Q: A phenylalanine stands out on one strand of this site, offering its aromatic ring to an 89-residue minibinder. The target is a cell envelope integrity EipB family protein from Nitratireductor sp.

Target: MNRFYSSLVAITAMACALSPTRSAATGFEILAPHRAVYDLKLDNASERSGIDSVVGRIVYEVTGNECDGMSVRYRFVTNISTGSESYKTDQQTSTFESPDGREFTFLTKSFVDERPESVVKGTAIRTGEGVKVDISEPEQRRLELPSAIFLSTHLVDIIEAGRKGETFLKRDIFDGSDQADEVVASSTVIGNARTVGKPFDGEDEAAVKVFADRAAWPVTISYFNLGQSSAAESLPVYEASFLLYPDGISRRLVMRYPDYSLIGEITSLEMLPPTPCVKQQ

Starting binder: MLLLIEKLLDSNEDSAYVLAKDEDGNYYLAKYEFKEDGVKIDAYDLDVSDDDGLSDEELYEIVKDFIEEEFGEEEGFEEQMKENFEKEE

Modelled complex:
């Protein structure tokens, strides 16, 4: 039981599944700044999990541009009920990816029942030999990890694959999840783009009206740890499915953990004005 | 159960078939069905693993036979699957 509660609190990995990476030159100009709210509920749970219900919310905000880099801020809150008990989780994450995709900063604060559980803060830099990570919280650590790409680069790579009609791609990513001390292998399956005929149950009809004439790719991303030693006793593997629009907006989230899954529907969507980008001629 | 996808085997408008592996190196065939209300994922244990010492050709034949037996045969299916299996990723 305690392992399952720890897995639920490690929601950081679920939210990071919504922020794919890139394998080639950056293409951040295709990503639309926006703020989305997803209402979450339990989709499925094994009997072993002991979970009766989950209610939650993700607030997800993307800002920036191709000149300054991309910033992502999200808050992921759940109330989890197991038998006669319940508890709340709250994860607050901020990330930034530089315009060339070589620098990544991250800050995650996690709370259980409004008490601080963890803070992970640092910077990662891609080099020709891998990724150098400088963690400043909870304590100073410097790490050298295998080669990987960051969140916005990954998302652009997936969008570009969808545009080319490609069904599958593999990427190694670093997203600062958990203790920010490992690279994660990812595999993405991309279906053909399709238009949704009517709002899904649980969506706010006004919020999703902007999508009515737009096609999205059904995307599934599966995550595995790379070469982790004994320190990785927890299994990090999870999977996310969603509809991905060509401007980087995700719809109808399904987040799968080993023993349970959550489904999230958009209840608010705001397109944010683009930040001015000064280009040299 | 969560799987790392190794190779795309075949795809069409409604489905993708992939070769996948768990953390222990056991191989699965995963079928992704792209439905109006989401993605349905079914995984089928191939009863082989990294430790079995199979050549790429042997693994390909196991996967091919499984797909034909479980899902039937469609025109062009075998040619696409062979091309995808021989790709390097």
């Amino acid at each position: 039981m305690n392992r399952f509660y720890s897995s639920l609190v490690a929601i950081t990995a679920m939210a990071c599944a919504l922020s794919p990476t890139r394998s080639a030159a950056t293409g951040f100009e295709i990503l639309a700044p926006h703020r989305a709210v997803y209402d979450l509920k339990l989709d499925n749970a094994s009997e072993r999990s002991g979970i009766d219900s989950v209610v939650g919310r993700i607030v997800y905000e993307v800002t920036g541009n191709e000149c300054d880099g991309m910033s992502v801020r999200y808050r992921f809150v759940t109330n989890i009920s197991t038998g006669s008990e319940s508890y709340k989780t709250d994860q607050q994450t901020s990330t930034f990816e530089s315009p060339d995709g070589r620098e990544f900063t991250f800050l995650t604060k996690s709370f259980v029942d409004e008490r601080p559980e963890s803070v992970v803060k640092g910077t990662a830099i891609r080099t020709g030999e891998g990724v150098k990570v400088d963690i400043s919280e909870p304590e100073q650590r410097r790490l050298e990890l295998p080669s990987a790409i960051f969140l916005s680069t990954h998302l652009v790579d997936i969008i570009e694959a969808g545009r080319k009609g490609e069904t599958f791609l593999k990427r190694d990513i670093f997203d600062g999840s958990d203790q920010a001390d490992e690279v994660v292998a990812s595999s993405t399956v991309i279906g053909n783009a399709r238009t949704v005929g009517k709002p899904f149950d649980g969506e706010d009809e006004a919020a999703v009206k902007v999508f009515a004439d737009r096609a999205a790719w059904p995307v599934t991303i599966s995550y595995f740890n790379l070469g982790q030693s004994s320190a990785a006793e927890s299994l990090p593997v999870y999977e996310a499915s969603f509809l991905l629009y060509p401007d980087g907006i995700s719809r109808r989230l399904v987040m799968r953990y080993p023993d349970y899954s959550l489904i999230g529907e958009i209840t608010s969507l705001e397109m944010l004005p683009p930040t001015p980008c000064v280009k040299q001629q | 159960m969560l799987l790392l996808i190794e190779k795309l085997l075949d795809s069409n408008e409604d489905s993708a078939y992939v070769l996948a592996k768990d953390e222990d190196g056991n191989y699965y065939l995963a079928k992704y069905e792209f439905k109006e209300d989401g993605v349905k994922i079914d995984a089928y244990d191939l009863d082989v693993s990294d430790d079995d010492g199979l050549s790429d050709e042997e693994l390909y034949e196991i996967v091919k036979d499984f797909i034909e037996e479980e899902f039937g045969e469609e025109e062009g299916f075998e040619e696409q699957m062979k091309e995808n299996f021989e790709k390097e990723e």

How do they meet?

A: That ring, target Phe224, lies against binder Leu4 and Glu23. The binder's first strand also meets target Thr167, Phe168, Lys170 and Ser187, while its third covers the area around target Val189. Every structure and binding change here is a computed prediction rather than an observation. Each trial makes swaps in the template, the best binder so far.

Q: Should Glu6→Leu be avoided?

A: No, it boosts predicted binding and enters the template. On the binder's first strand, Glu6 forms a salt bridge with target Lys170, whereas Leu6 makes a backbone hydrogen bond to that residue. Leucine may favor a strand geometry worth more than the charge pair.

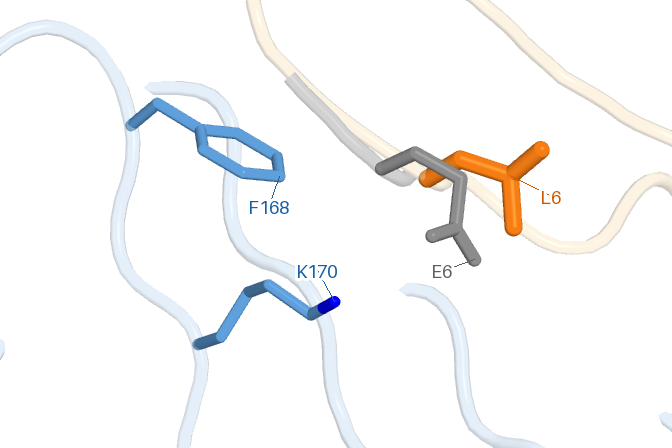
Glu6→Leu beside target Phe168 and Lys170, with the old side chain gray, the new one orange and target residues blue. Throughout, dashed lines are the polar contacts of just the one model drawn; some don't hold up in repeat predictions, and the text doesn't count them.

Q: How does Phe34→Ala compare with the template?

A: It falls far short in predicted affinity and is dropped. On the binder's third strand, Phe34 rests against target Val189, Ile190, Gly191 and Pro218, with a backbone hydrogen bond to Arg194. With alanine, the binder has no reliable placement. A methyl group probably cannot cover this largely nonpolar patch.

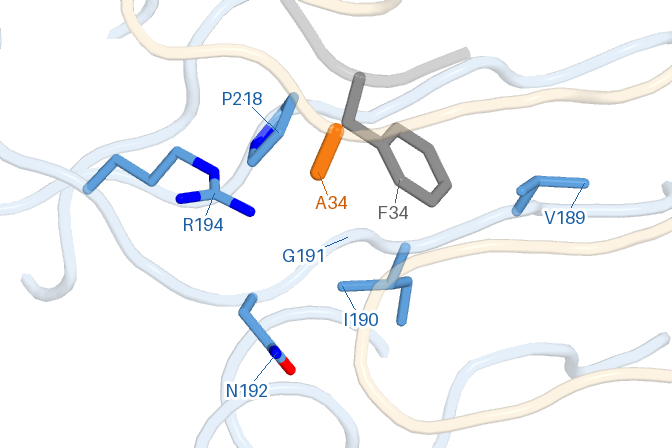
Phe34→Ala with target Val189, Ile190, Gly191, Arg194 and Pro218.

Q: What's the binding outcome of Leu2→Ile?

A: A predicted reduction, so the template stands. Leu2, in the binder's opening loop, contacts target Tyr238, Arg256, Tyr257 and Pro258; isoleucine retains only Tyr238. The side chains are equal in size, so branching next to the backbone may be what suits this spot poorly.

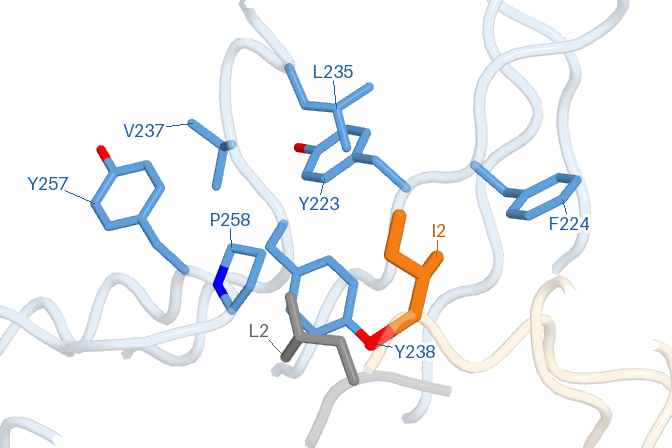
Leu2→Ile with target Phe224, Tyr238, Tyr257 and Pro258.

Q: If Leu3→Val and Asp14→Leu are adopted together, are they worth keeping?

A: No, modelled binding declines, and neither is kept. Both sit in binder loops. Leu3 grazes target Ser222 and Phe224, while valine grazes only Phe224. Asp14 has a salt bridge to target Arg194, while leucine finds no lasting partner. Binder Leu2 also loses target Tyr238, Arg256 and Tyr257. The broken charge pair could matter, but the swaps' effects cannot be separated.

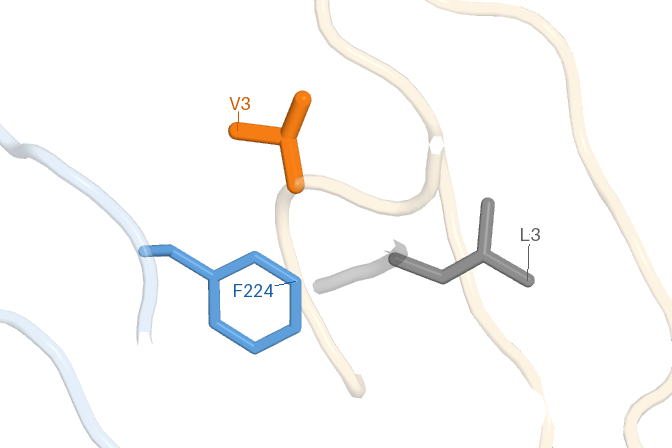
Leu3→Val near target Phe224, with the old binder laid onto the new pose.

Q: Briefly: Leu2→Lys and binding?

A: It improves in the prediction, giving a new template. Binder residue 2 leaves target Tyr238, Arg256, Tyr257 and Pro258 for Phe224, which binder Glu23 now contacts too. Lysine's long, unbranched chain may lie well along that ring. The gain comes although binder Leu6 loses its bond to target Lys170, and binder Phe34 and Asp37 part from target Ile190 and Phe200, respectively.

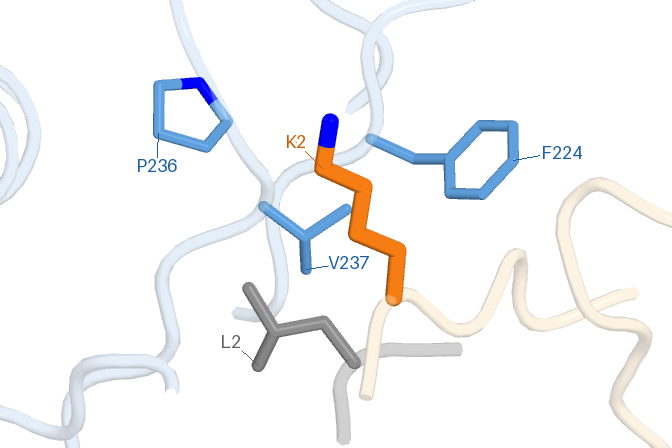
Leu2→Lys near target Phe224, Pro236 and Val237, with the old binder laid onto the new pose.

Q: Should Leu3→Asp be avoided?

A: Yes, predicted binding drops sharply, so Leu3 stays. Either side chain in this binder loop only brushes target Phe224, but with aspartate, binder Glu23 loses its hold on the ring. A carboxylate is costly to shield from water and may unsettle this aromatic neighborhood.

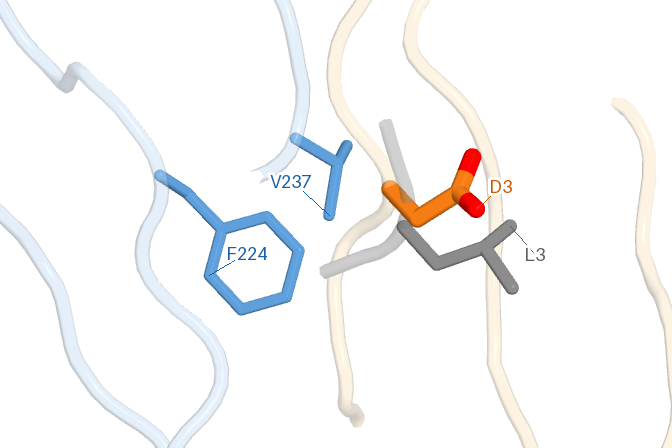
Leu3→Asp beside target Phe224 and Val237.

Q: How does Asp22→Tyr measure up against the template?

A: Its computed binding is far weaker, and the swap is discarded. Asp22, on the binder's second strand, has only glancing contact with target Phe224, and the tyrosine variant has no dependable bound arrangement. So faint a contact doesn't explain the loss, though a bulky ring might disturb the binder's own structure.

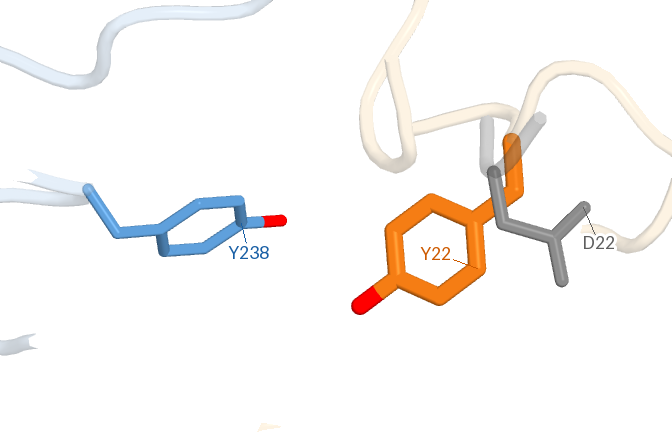
Asp22→Tyr with target Tyr238.

Q: What does Val18→Ile do to binding?

A: It reduces predicted binding, so valine remains. On the binder's second strand, Val18 just reaches target Val189, and isoleucine presses against it. Binder Phe34 gains target Ile190, but binder Lys35 loses its backbone hydrogen bond to target Arg194. The added bulk may nudge the third strand out of position.

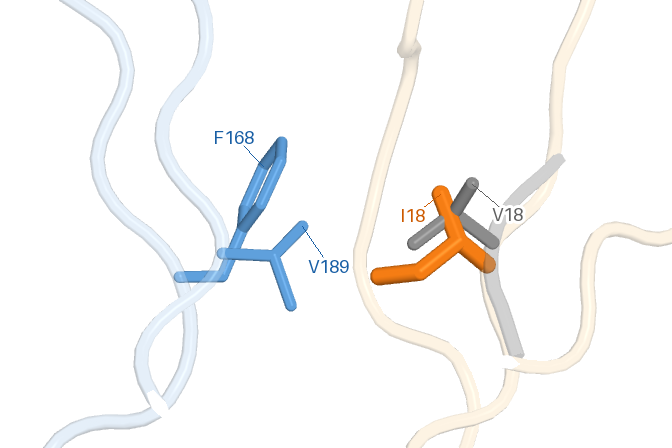
Val18→Ile beside target Phe168 and Val189.

Q: Is Lys35→Gly worth adopting?

A: Not especially; predicted binding barely changes, and the template keeps lysine. This third-strand residue's backbone hydrogen bond to target Arg194 fades to a light touch. Binder Phe34 also loses target Val189, and binder Asp37 its backbone bond to target Arg252. The contacts don't explain why those losses cost so little.

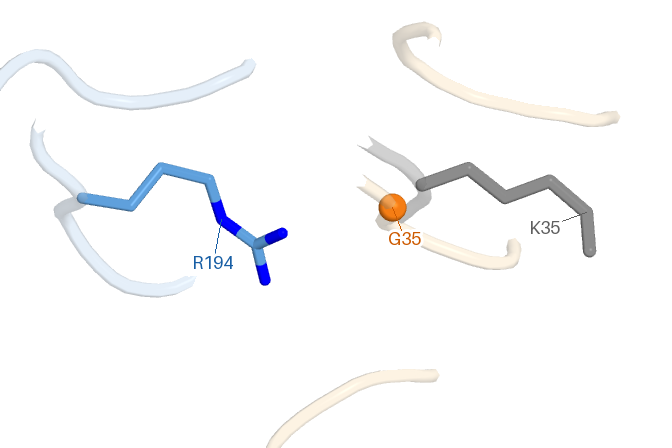
Lys35→Gly beside target Arg194.

Q: In short: Phe34→Trp with Val39→Thr, and binding?

A: The pair improves modelled binding, and both join the template. Binder Trp34 keeps target Gly191 and Pro218 while trading Val189 for Ile190. On the binder's fourth strand, Thr39 skims target Thr220, Ser241 and Arg256, as valine does, and also Pro218. The larger ring may cover its patch better, and the hydroxyl may suit its polar neighbors, but neither swap can take the credit alone.

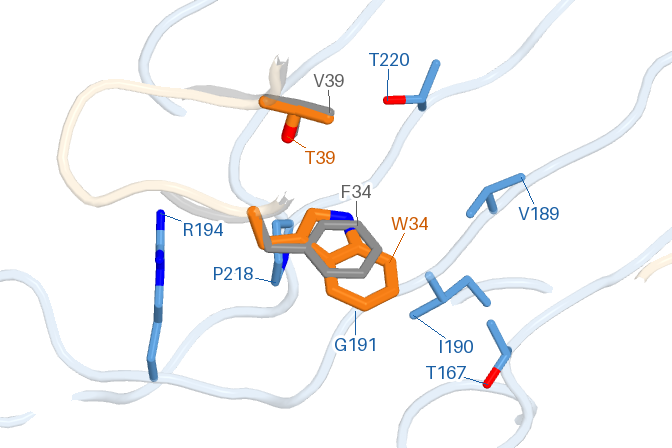
Phe34→Trp and Val39→Thr with target Val189, Ile190, Gly191, Pro218 and Thr220.

Q: Is Asp10→Ala one to avoid?

A: No, it strengthens predicted binding and is carried forward. Neither residue at this first-strand position holds a stable contact with the target. Elsewhere, binder Leu6 regains its backbone hydrogen bond to target Lys170, while binder Ser11 stops resting against target Thr167. The benefit seems indirect, perhaps because aspartate is poorly suited to strands.

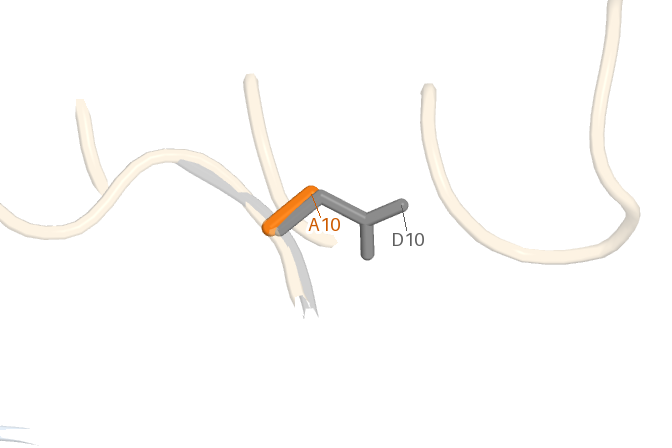
Asp10→Ala, with no target residue close enough to be drawn.

Q: How does Lys40→Asp compare with the template?

A: It matches it closely in predicted affinity, so Lys40 stays. Neither side chain at this fourth-strand position engages the target steadily, which may be why reversing the charge is tolerated. Binder Ile41 settles against target Thr220, without evident benefit.

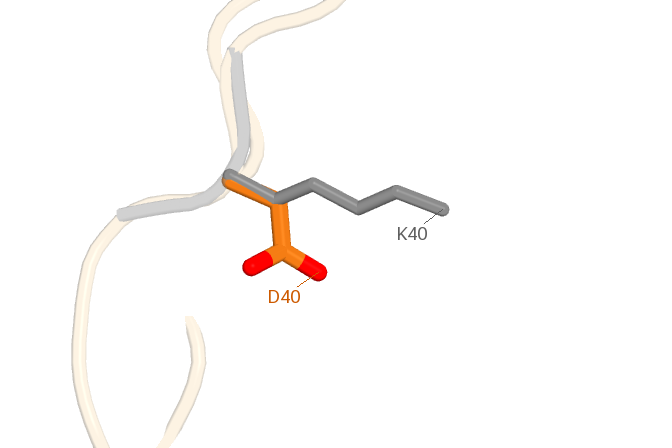
Lys40→Asp, with no target residue near enough to show.

Q: What's the binding outcome of Ile41→Val?

A: A computed reduction, leaving the template unchanged. Ile41, on the binder's fourth strand, lightly touches target Thr220, Glu239, Ser241 and Arg256; the shorter valine brushes only Glu239 and Arg256. Binder Ile5 also loses its backbone hydrogen bond to target Ser187, suggesting that isoleucine's bulk helps seat other parts of the binder.

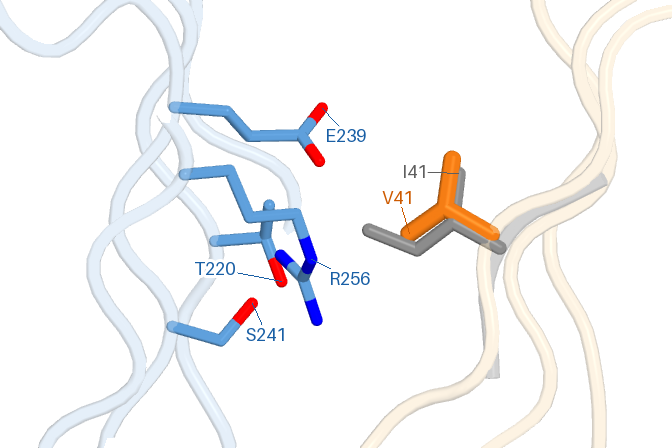
Ile41→Val with target Thr220, Glu239, Ser241 and Arg256.

Q: If Tyr32→Thr is adopted, is it worth keeping?

A: No, binding is expected to decline, so tyrosine stays. From the binder's third strand, Tyr32 spans target Val189 and Thr220, while threonine reaches only Val189. Binder Val18 gains target Phe168 and binder Trp34 gains target Val189, but binder Met1 loses its backbone bond to target Tyr238. The new contacts apparently cannot replace the ring's reach.

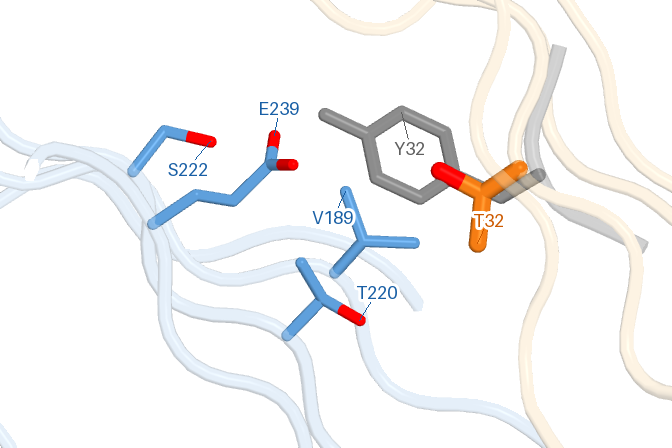
Tyr32→Thr with target Val189, Thr220, Ser222 and Glu239.

Q: Which design comes out best overall?

A: The one carrying Leu2→Lys, Glu6→Leu, Asp10→Ala, Phe34→Trp and Val39→Thr. It is predicted to bind far better than the starting design, and its interface is modelled with confidence.

Final binder: MKLLILKLLASNEDSAYVLAKDEDGNYYLAKYEWKEDGTKIDAYDLDVSDDDGLSDEELYEIVKDFIEEEFGEEEGFEEQMKENFEKEE

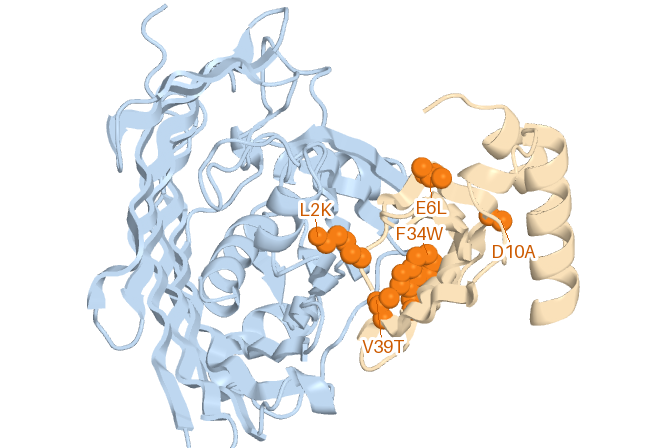
The whole final complex, with the target pale blue, the binder pale orange and side chains that differ from the start as orange spheres.

Q: What does this target want from a binder?

A: The predictions favor large aromatics on the binder's third strand: Tyr32 across target Val189 and Thr220, and a ring at 34 over target Ile190, Gly191 and Pro218, with tryptophan doing best when accompanied by Thr39.

They also favor nonpolar side chains along the first strand. Binder Ile5 and Leu8 meet target Phe168, Ile5 and Leu6 make backbone hydrogen bonds to target Ser187 and Lys170, and alanine is preferred to aspartate at binder position 10. Around target Phe224 sit binder Leu4, Glu23 and a long, unbranched Lys2. Backbone bonds complete the interface, from binder Met1 to target Tyr238, binder Lys35 and Glu36 to target Arg194, and binder Asp37 to target Arg252.

In the binder, the predictions argue against shrinking residues 32, 34 or 41, and against isoleucine at 2 or 18, aspartate at 3, tyrosine at 22, or Val3 combined with Leu14. Even lightly touching positions can matter greatly, and added contact alone does not ensure better predicted binding.